The starting design is a 73-residue helical minibinder that lays its first helix across the strands and neighbouring loops of the HTH-type transcriptional regulator SarZ.

Target sequence: MNDKYIVHFMSKTKKKMIKFIQKELAENNLKEIDPSYGNILTALYESNKPLTMNEIVKKTSKDKSTITALVKKLLDLGYVKKFKSTEDNRVTFIVLTEKAEGIKETYTKISKNLNKTVYSGFSDSEKKVFLDLLKRINDNLNNI

Starting binder sequence: DPDRELLLAFAQFLAYLYRTKRGDEFMAWVRANPNVTFDDFVREFRLSPEEAARLRRLYGANFSRIVEMARAQ

In silico complex, binder last:
Amino acid sequence: MNDKYIVHFMSKTKKKMIKFIQKELAENNLKEIDPSYGNILTALYESNKPLTMNEIVKKTSKDKSTITALVKKLLDLGYVKKFKSTEDNRVTFIVLTEKAEGIKETYTKISKNLNKTVYSGFSDSEKKVFLDLLKRINDNLNNI
Amino acid sequence: DPDRELLLAFAQFLAYLYRTKRGDEFMAWVRANPNVTFDDFVREFRLSPEEAARLRRLYGANFSRIVEMARAQ
Repeated sequence: MNDKYIVHFMSKTKKKMIKFIQKELAENNLKEIDPSYGNILTALYESNKPLTMNEIVKKTSKDKSTITALVKKLLDLGYVKKFKSTEDNRVTFIVLTEKAEGIKETYTKISKNLNKTVYSGFSDSEKKVFLDLLKRINDNLNNI
Repeated sequence: DPDRELLLAFAQFLAYLYRTKRGDEFMAWVRANPNVTFDDFVREFRLSPEEAARLRRLYGANFSRIVEMARAQ
């Protein structure tokens, strides 16, 4: 495999993972959930606590305007609510609703199915090396 | 920071209520009943003694301010 095509391979792999997630969501009657919403839901499920908008931005590595739009979609669909202080409008907490809690188990299973498929045939050491190398690529691209 | 700690307690309390299928009912209830106490909440939502004791320890001291914040939403 030619190493100069890394962008092509990563893009193609990401598209396959998105299609897998979309298929699983549709099979579970969750096609209203776009895979991009899932990053926010995953962050909230994993935290087991409310998150601020800024914490969601940090956890998902998306820009603030993108997160604002996606949170609005989740608000409109009834998966989250937002709450803020009357004294400090700059801090907004995002809270999962009953609807989001009701699908948590199904959504977690879809994530597990993706991981099982992606890592099929990997040893534990191969998985660790792969994730370490992927992190190194990510770090090389930081402009801080 | 007492204000940030109160906001976090409020958000944690609401997250618990939504997880236990009481969130929307609670918000409607406090809008309709502005001066409710923690004991009123225990009675209205029929909390078991164990749940009531746990929630009182976590949120009882801030309950009136949680109600104020909930009504302001």

Binder Leu7, Leu8 and Ala11 gather around target Phe93, while binder Phe10, Leu14, Tyr18 and the terminal Gln73 surround target Phe83. Every structure and binding effect here is computed, not measured. Each round alters the incumbent, the best design so far.

## Round 1: Position 73

Problem: What follows from changing binder glutamine 73 to tryptophan?

Solution: The substitution is predicted to weaken binding and is dropped. Gln73 rests against target Phe83 and hydrogen-bonds to the backbone of target Lys84. Tryptophan may be too bulky to keep that arrangement, but the variant has no reliable pose to confirm this.

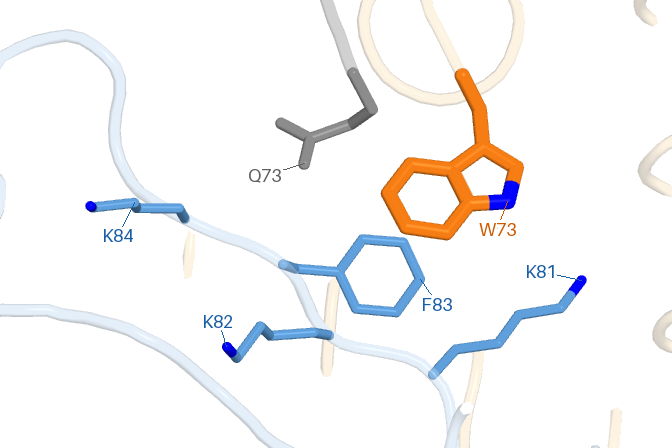
Glutamine 73 to tryptophan beside target Phe83 and Lys84, with the old side chain gray, the new one orange and target residues blue. Each close-up shows one of several predicted models, with close polar atoms joined by dashes; the text goes by what most predictions agree on, which may be fewer bonds.

## Round 2: Positions 3 and 21

Problem: How does the binder fare with aspartate 3 to asparagine and lysine 21 to arginine?

Solution: Predicted binding is about the same, so the incumbent stays. Asn3 removes a negative charge near target Glu87, and Arg21 forms a salt bridge with target Glu98. Both look helpful, so the contacts leave the tie unexplained.

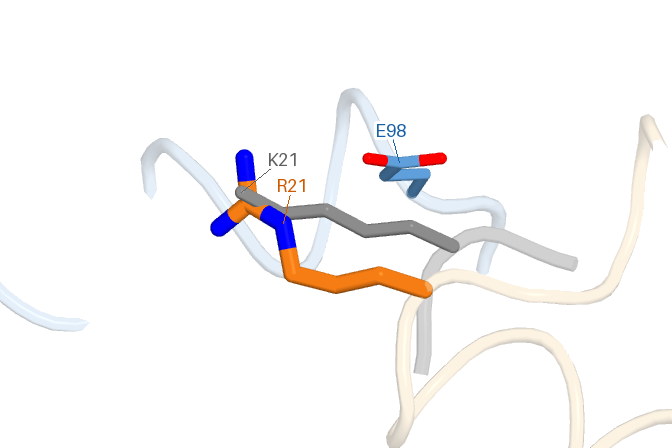
Lysine 21 to arginine beside target Glu98.

## Round 3: Positions 14 and 19

Problem: What comes of leucine 14 to proline with arginine 19 to leucine?

Solution: The pair is predicted to destabilize the complex greatly and is discarded. In the incumbent, Leu14 meets target Phe83 and Arg19 meets target Glu101. The variant cannot be placed with confidence. Proline, lacking a backbone amide hydrogen, may disrupt the binding helix, though its effect is not isolated.

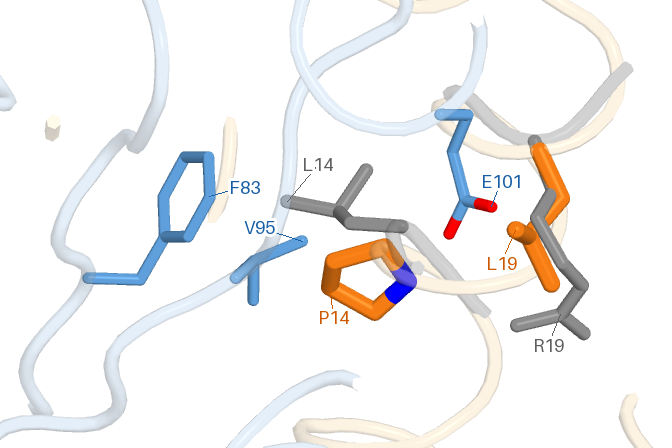
Leucine 14 to proline and arginine 19 to leucine, overlaid on the earlier pose near target Phe83, Val95 and Glu101.

## Round 4: Positions 3 and 21

Problem: What do aspartate 3 to leucine and lysine 21 to tyrosine do?

Solution: The calculation finds little difference, and neither is kept. Leu3 lies against target Glu87 without charge repulsion, while Tyr21 adds hydrogen bonds to the backbone of target Glu101 and Gly102. Extra contacts evidently need not improve a prediction.

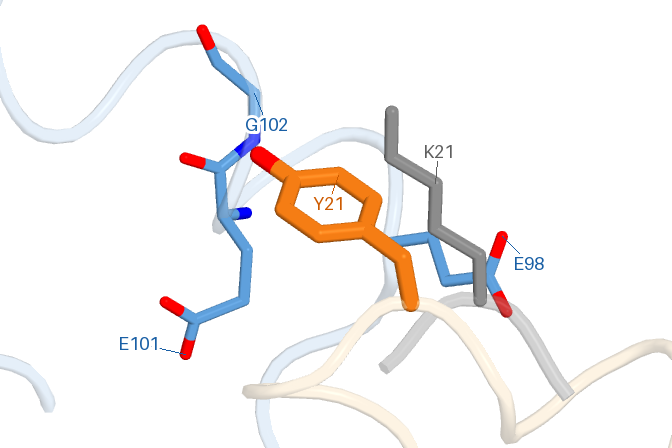
Lysine 21 to tyrosine near target Glu98, Glu101 and Gly102.

## Round 5: Positions 7 and 15

Problem: What is the effect of leucine 7 to threonine with alanine 15 to glycine?

Solution: Together they are predicted to strengthen binding, making a new incumbent. Thr7 trades leucine's hydrophobic contacts with target Val91 and Phe93 for a hydrogen bond to target Ser85. Gly15 only grazes target Pro50, and binder Tyr18 now reaches target Val95. Losing the methyl group may let the helix settle differently, but neither substitution can claim the gain alone.

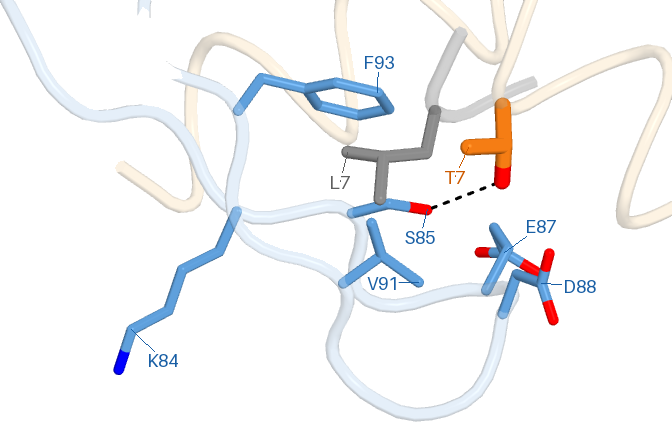
Leucine 7 to threonine among target Ser85, Asp88, Val91 and Phe93.

## Round 6: Positions 4, 6 and 18

Problem: How do arginine 4 to histidine, leucine 6 to tyrosine and tyrosine 18 to glutamate fare?

Solution: The calculation strongly disfavors them, and the incumbent stands. Arg4 and Leu6 lie by a target loop, whereas Tyr18 spans target Lys81, Phe83, Val95 and Thr97. Replacing that ring with a charge is a plausible cause, although the variant gives no trustworthy pose.

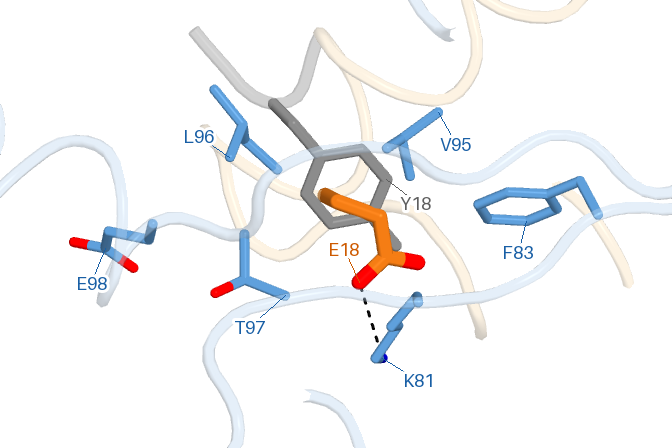
Tyrosine 18 to glutamate near target Lys81, Phe83, Val95 and Thr97.

## Round 7: Positions 3 and 21

Problem: What happens when aspartate 3 to asparagine accompanies lysine 21 to tyrosine?

Solution: This pairing is predicted to boost binding and is carried forward. Asn3 keeps contact with target Glu87 while shedding the like charge. Tyr21 lies along target Glu98 and Glu101 and hydrogen-bonds to the Gly102 backbone. Similar chemistry made no difference in round 4, so the choice at position 3 or the intervening substitutions may matter.

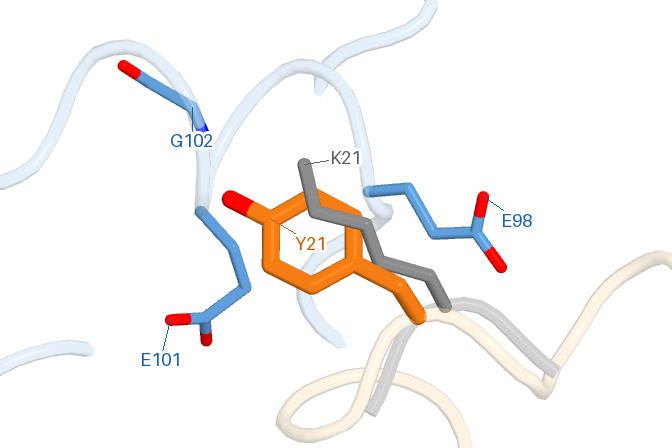
Lysine 21 to tyrosine beside target Glu98, Glu101 and Gly102.

## Round 8: Position 7

Problem: What does threonine 7 to phenylalanine do?

Solution: It is predicted to diminish binding, so Thr7 stays. The ring reaches target Lys84 and Phe93 but gives up the hydrogen bond to Ser85. Binder Leu6 and Met69 also lose touch with target Glu87 and Thr86, respectively. In this setting, the losses along the loop seem to outweigh the added packing.

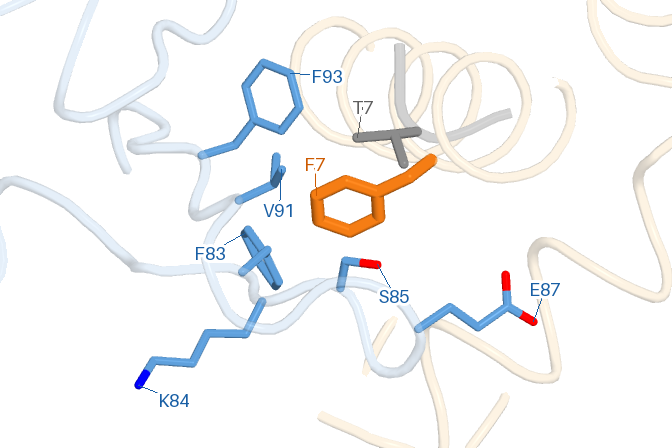
Threonine 7 to phenylalanine among target Lys84, Ser85, Val91 and Phe93.

## Round 9: Position 21

Problem: How does the complex respond to tyrosine 21 to glycine?

Solution: Glycine is predicted to stabilize the complex and is kept. The tyrosine's contacts largely vanish, yet binder Tyr18 gains a backbone-to-backbone hydrogen bond with target Glu98, and binder Arg19 meets target Leu96. A small, flexible loop residue probably lets the end of the helix sit more snugly.

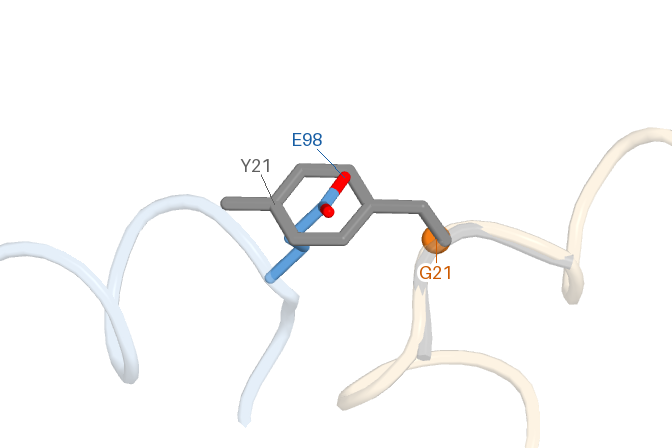
Tyrosine 21 to glycine near target Glu98, with the old binder overlaid on the new pose.

## Round 10: Positions 15 and 24

Problem: What results from glycine 15 to phenylalanine and aspartate 24 to glutamine?

Solution: The pair is disfavored by the calculation and set aside. Phe15 contacts target Asn48, Lys49, Pro50, Val95 and Leu96, but Gln24 loses the aspartate's salt bridge to target Lys81. Either the missing charge or bulk beneath the helix could be responsible.

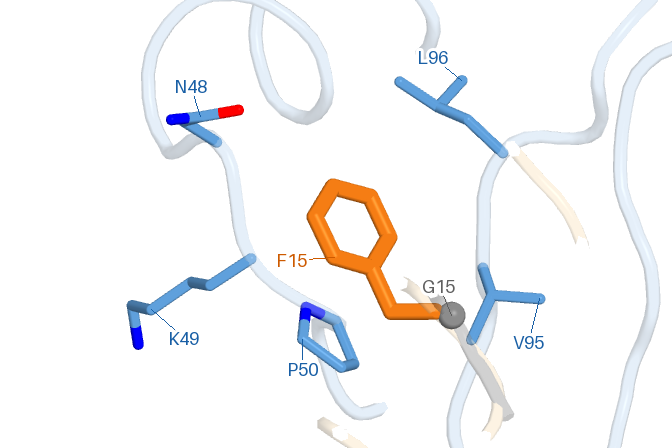
Glycine 15 to phenylalanine among target Asn48, Lys49, Pro50, Val95 and Leu96.

## Round 11: Positions 3, 7 and 14

Problem: What about asparagine 3 to arginine, threonine 7 to phenylalanine and leucine 14 to methionine?

Solution: The trio is predicted to strengthen binding and enters the incumbent. Phe7 touches target Phe83 as well as Lys84, Ser85, Val91 and Phe93. Met14 keeps leucine's contact with target Phe83, and Arg3 brings a positive charge beside target Glu87, without a salt bridge. Since Phe7 alone lost in round 8, its value appears to depend on context, perhaps the flexible Met14, Arg3 or the earlier Gly21.

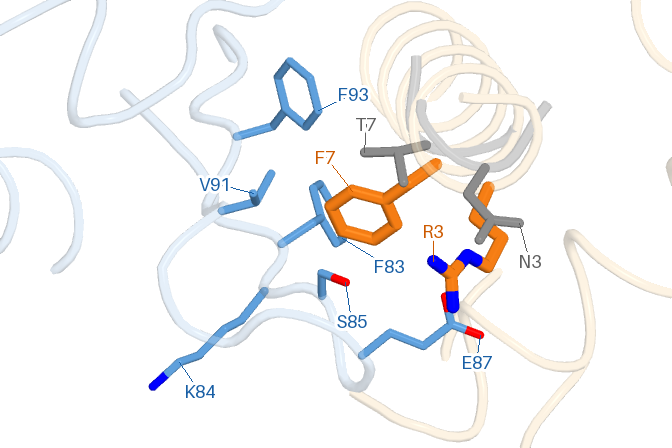
Threonine 7 to phenylalanine and asparagine 3 to arginine near target Phe83, Glu87 and Phe93.

## Round 12: Positions 14 and 15

Problem: Where do methionine 14 to phenylalanine and glycine 15 to leucine lead?

Solution: They are predicted to weaken binding sharply, and both are dropped. Phe14 still meets target Phe83, and Leu15 reaches target Lys49, Pro50 and Val95. However, binder Phe7 and Phe10 both come away from target Phe83, suggesting that the added bulk displaces the helix.

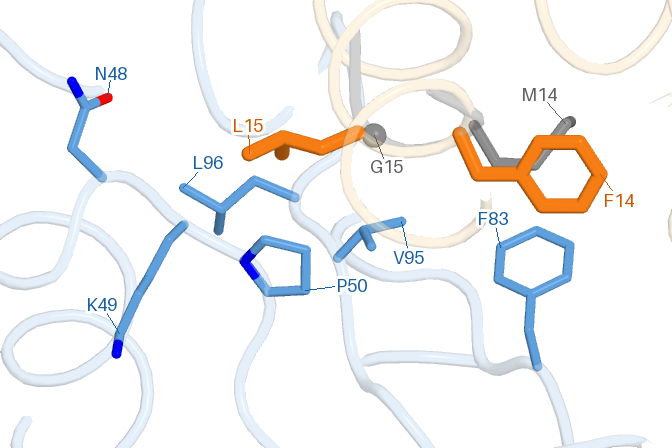
Methionine 14 to phenylalanine and glycine 15 to leucine near target Pro50, Phe83 and Val95.

## Round 13: Positions 3, 10 and 15

Problem: How do arginine 3 to methionine, phenylalanine 10 to tyrosine and glycine 15 to serine perform?

Solution: Heavily disfavored by the calculation, they are not kept. Met3 offers target Glu87 no complementary charge, Tyr10 only brushes target Phe83, and Ser15 sits against target Pro50 and Val95. Binder Phe7 loses target Phe83 and Lys84, and binder Leu8 loses target Phe93. The hydrophobic centre seems to loosen, though no single cause is isolated.

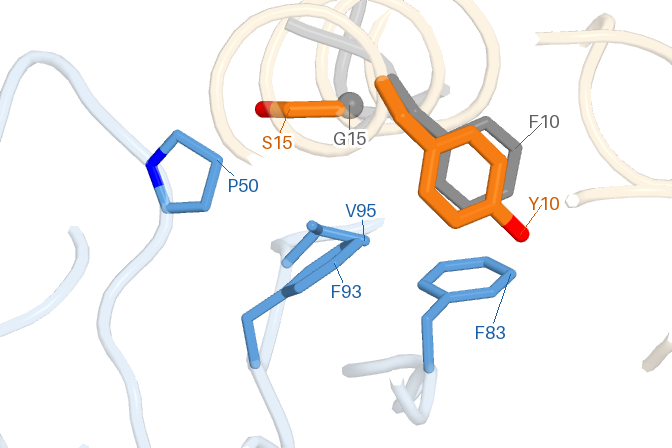
Glycine 15 to serine and phenylalanine 10 to tyrosine near target Pro50, Phe83, Phe93 and Val95.

## Round 14: Positions 11 and 72

Problem: What follows from alanine 11 to serine with alanine 72 to threonine?

Solution: The substitutions are predicted to diminish binding, so both alanines remain. Position 72 hardly meets target Thr86 either way. Ser11 still lies against target Pro50 and Phe93, but binder Phe7 loses target Phe83 and binder Gln12 loses target Pro50. A hydroxyl may be poorly suited to that nonpolar spot.

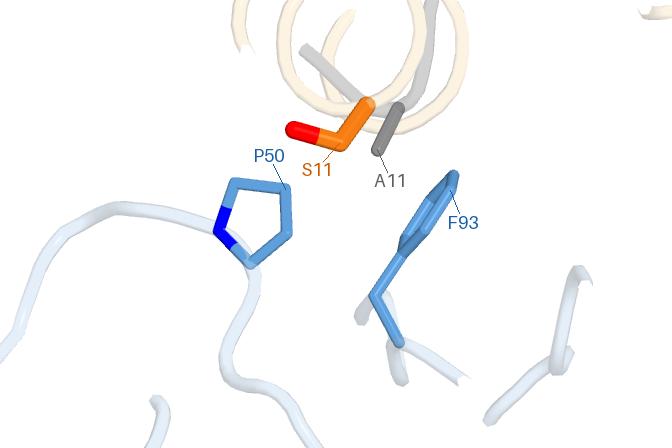
Alanine 11 to serine beside target Pro50 and Phe93.

## Round 15: Positions 10, 12 and 24

Problem: What comes of phenylalanine 10 to tyrosine, glutamine 12 to leucine and aspartate 24 to asparagine?

Solution: This set is predicted to destabilize the complex severely and is discarded. Tyr10 and Leu12 retain contact with target Phe83 and Pro50, respectively, while neutral Asn24 forfeits the salt bridge to target Lys81. That loss echoes round 10, although the tyrosine hydroxyl could also contribute.

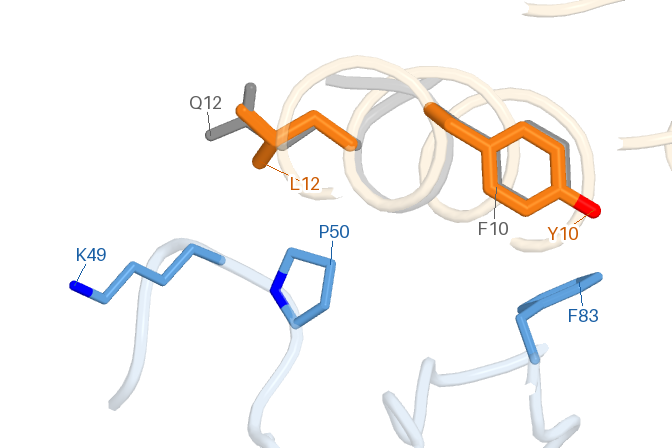
Glutamine 12 to leucine and phenylalanine 10 to tyrosine near target Lys49, Pro50 and Phe83.

## Round 16: Positions 7 and 24

Problem: What is the effect of phenylalanine 7 to tyrosine and aspartate 24 to arginine?

Solution: The calculation disfavors the pair, leaving the incumbent in place. Tyr7 hydrogen-bonds to target Ser85 and Glu87 but leaves Phe83, Lys84 and Val91. Arg24 cannot pair with the positive target Lys81 and finds no lasting partner. The new polar bonds apparently fail to repay these losses.

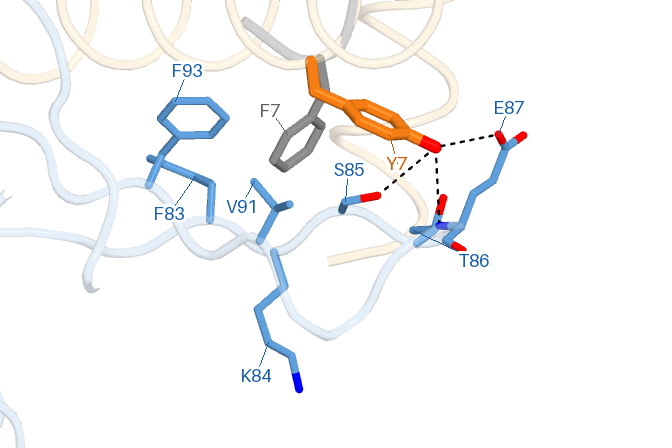
Phenylalanine 7 to tyrosine among target Phe83, Ser85, Glu87 and Phe93.

## Round 17: Positions 4, 7 and 73

Problem: How do arginine 4 to valine, phenylalanine 7 to glycine and glutamine 73 to methionine fare?

Solution: They are predicted to weaken binding greatly, and none is adopted. Position 4 has little contact to lose, but Gly7 gives up nearly all the ring's packing. Met73 lacks the hydrogen bond to target Lys84, and binder Asp24 loses its bridge to target Lys81. Several losses probably add up.

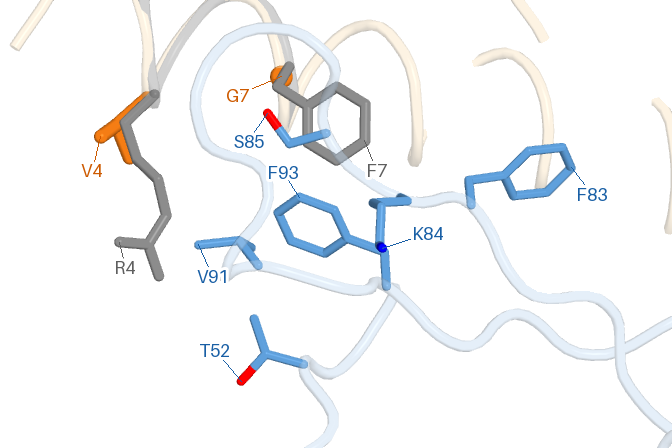
Phenylalanine 7 to glycine and arginine 4 to valine near target Thr52, Phe83, Val91 and Phe93.

## The resulting design

The best design overall comes from round 11 and is predicted to bind far better than the start. It differs from the start by Arg3, Phe7, Met14, Gly15 and Gly21, and its interface is modelled with confidence.

Final binder sequence: DPRRELFLAFAQFMGYLYRTGRGDEFMAWVRANPNVTFDDFVREFRLSPEEAARLRRLYGANFSRIVEMARAQ

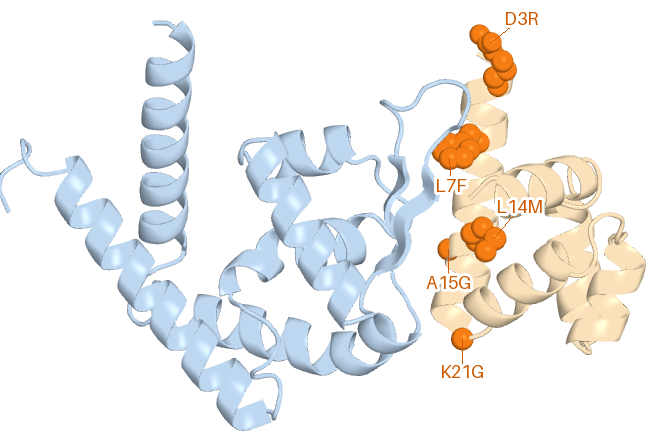
The whole final complex, with the target pale blue, the binder pale orange and side chains that differ from the start as orange spheres.

The predictions favor a helix with a hydrophobic face over target Phe83 and Phe93. Binder Phe7, Leu8, Phe10, a small Ala11, Met14 and Tyr18 supply it, with Phe7 favored only in suitable company. Around this centre, they favor an acidic Asp24 for target Lys81, Gln73 for the backbone of target Lys84, and a non-acidic position 3 beside target Glu87. Glycine suits positions 15 and 21, although only at 21 is its benefit isolated.

The calculations argue against proline in the binding helix, a charge replacing Tyr18, hydroxyls at positions 10 and 11, larger residues at 15, tryptophan at 73 and loss of the negative charge at 24. Most of these warnings rest on combined substitutions, so they are tentative for any one position.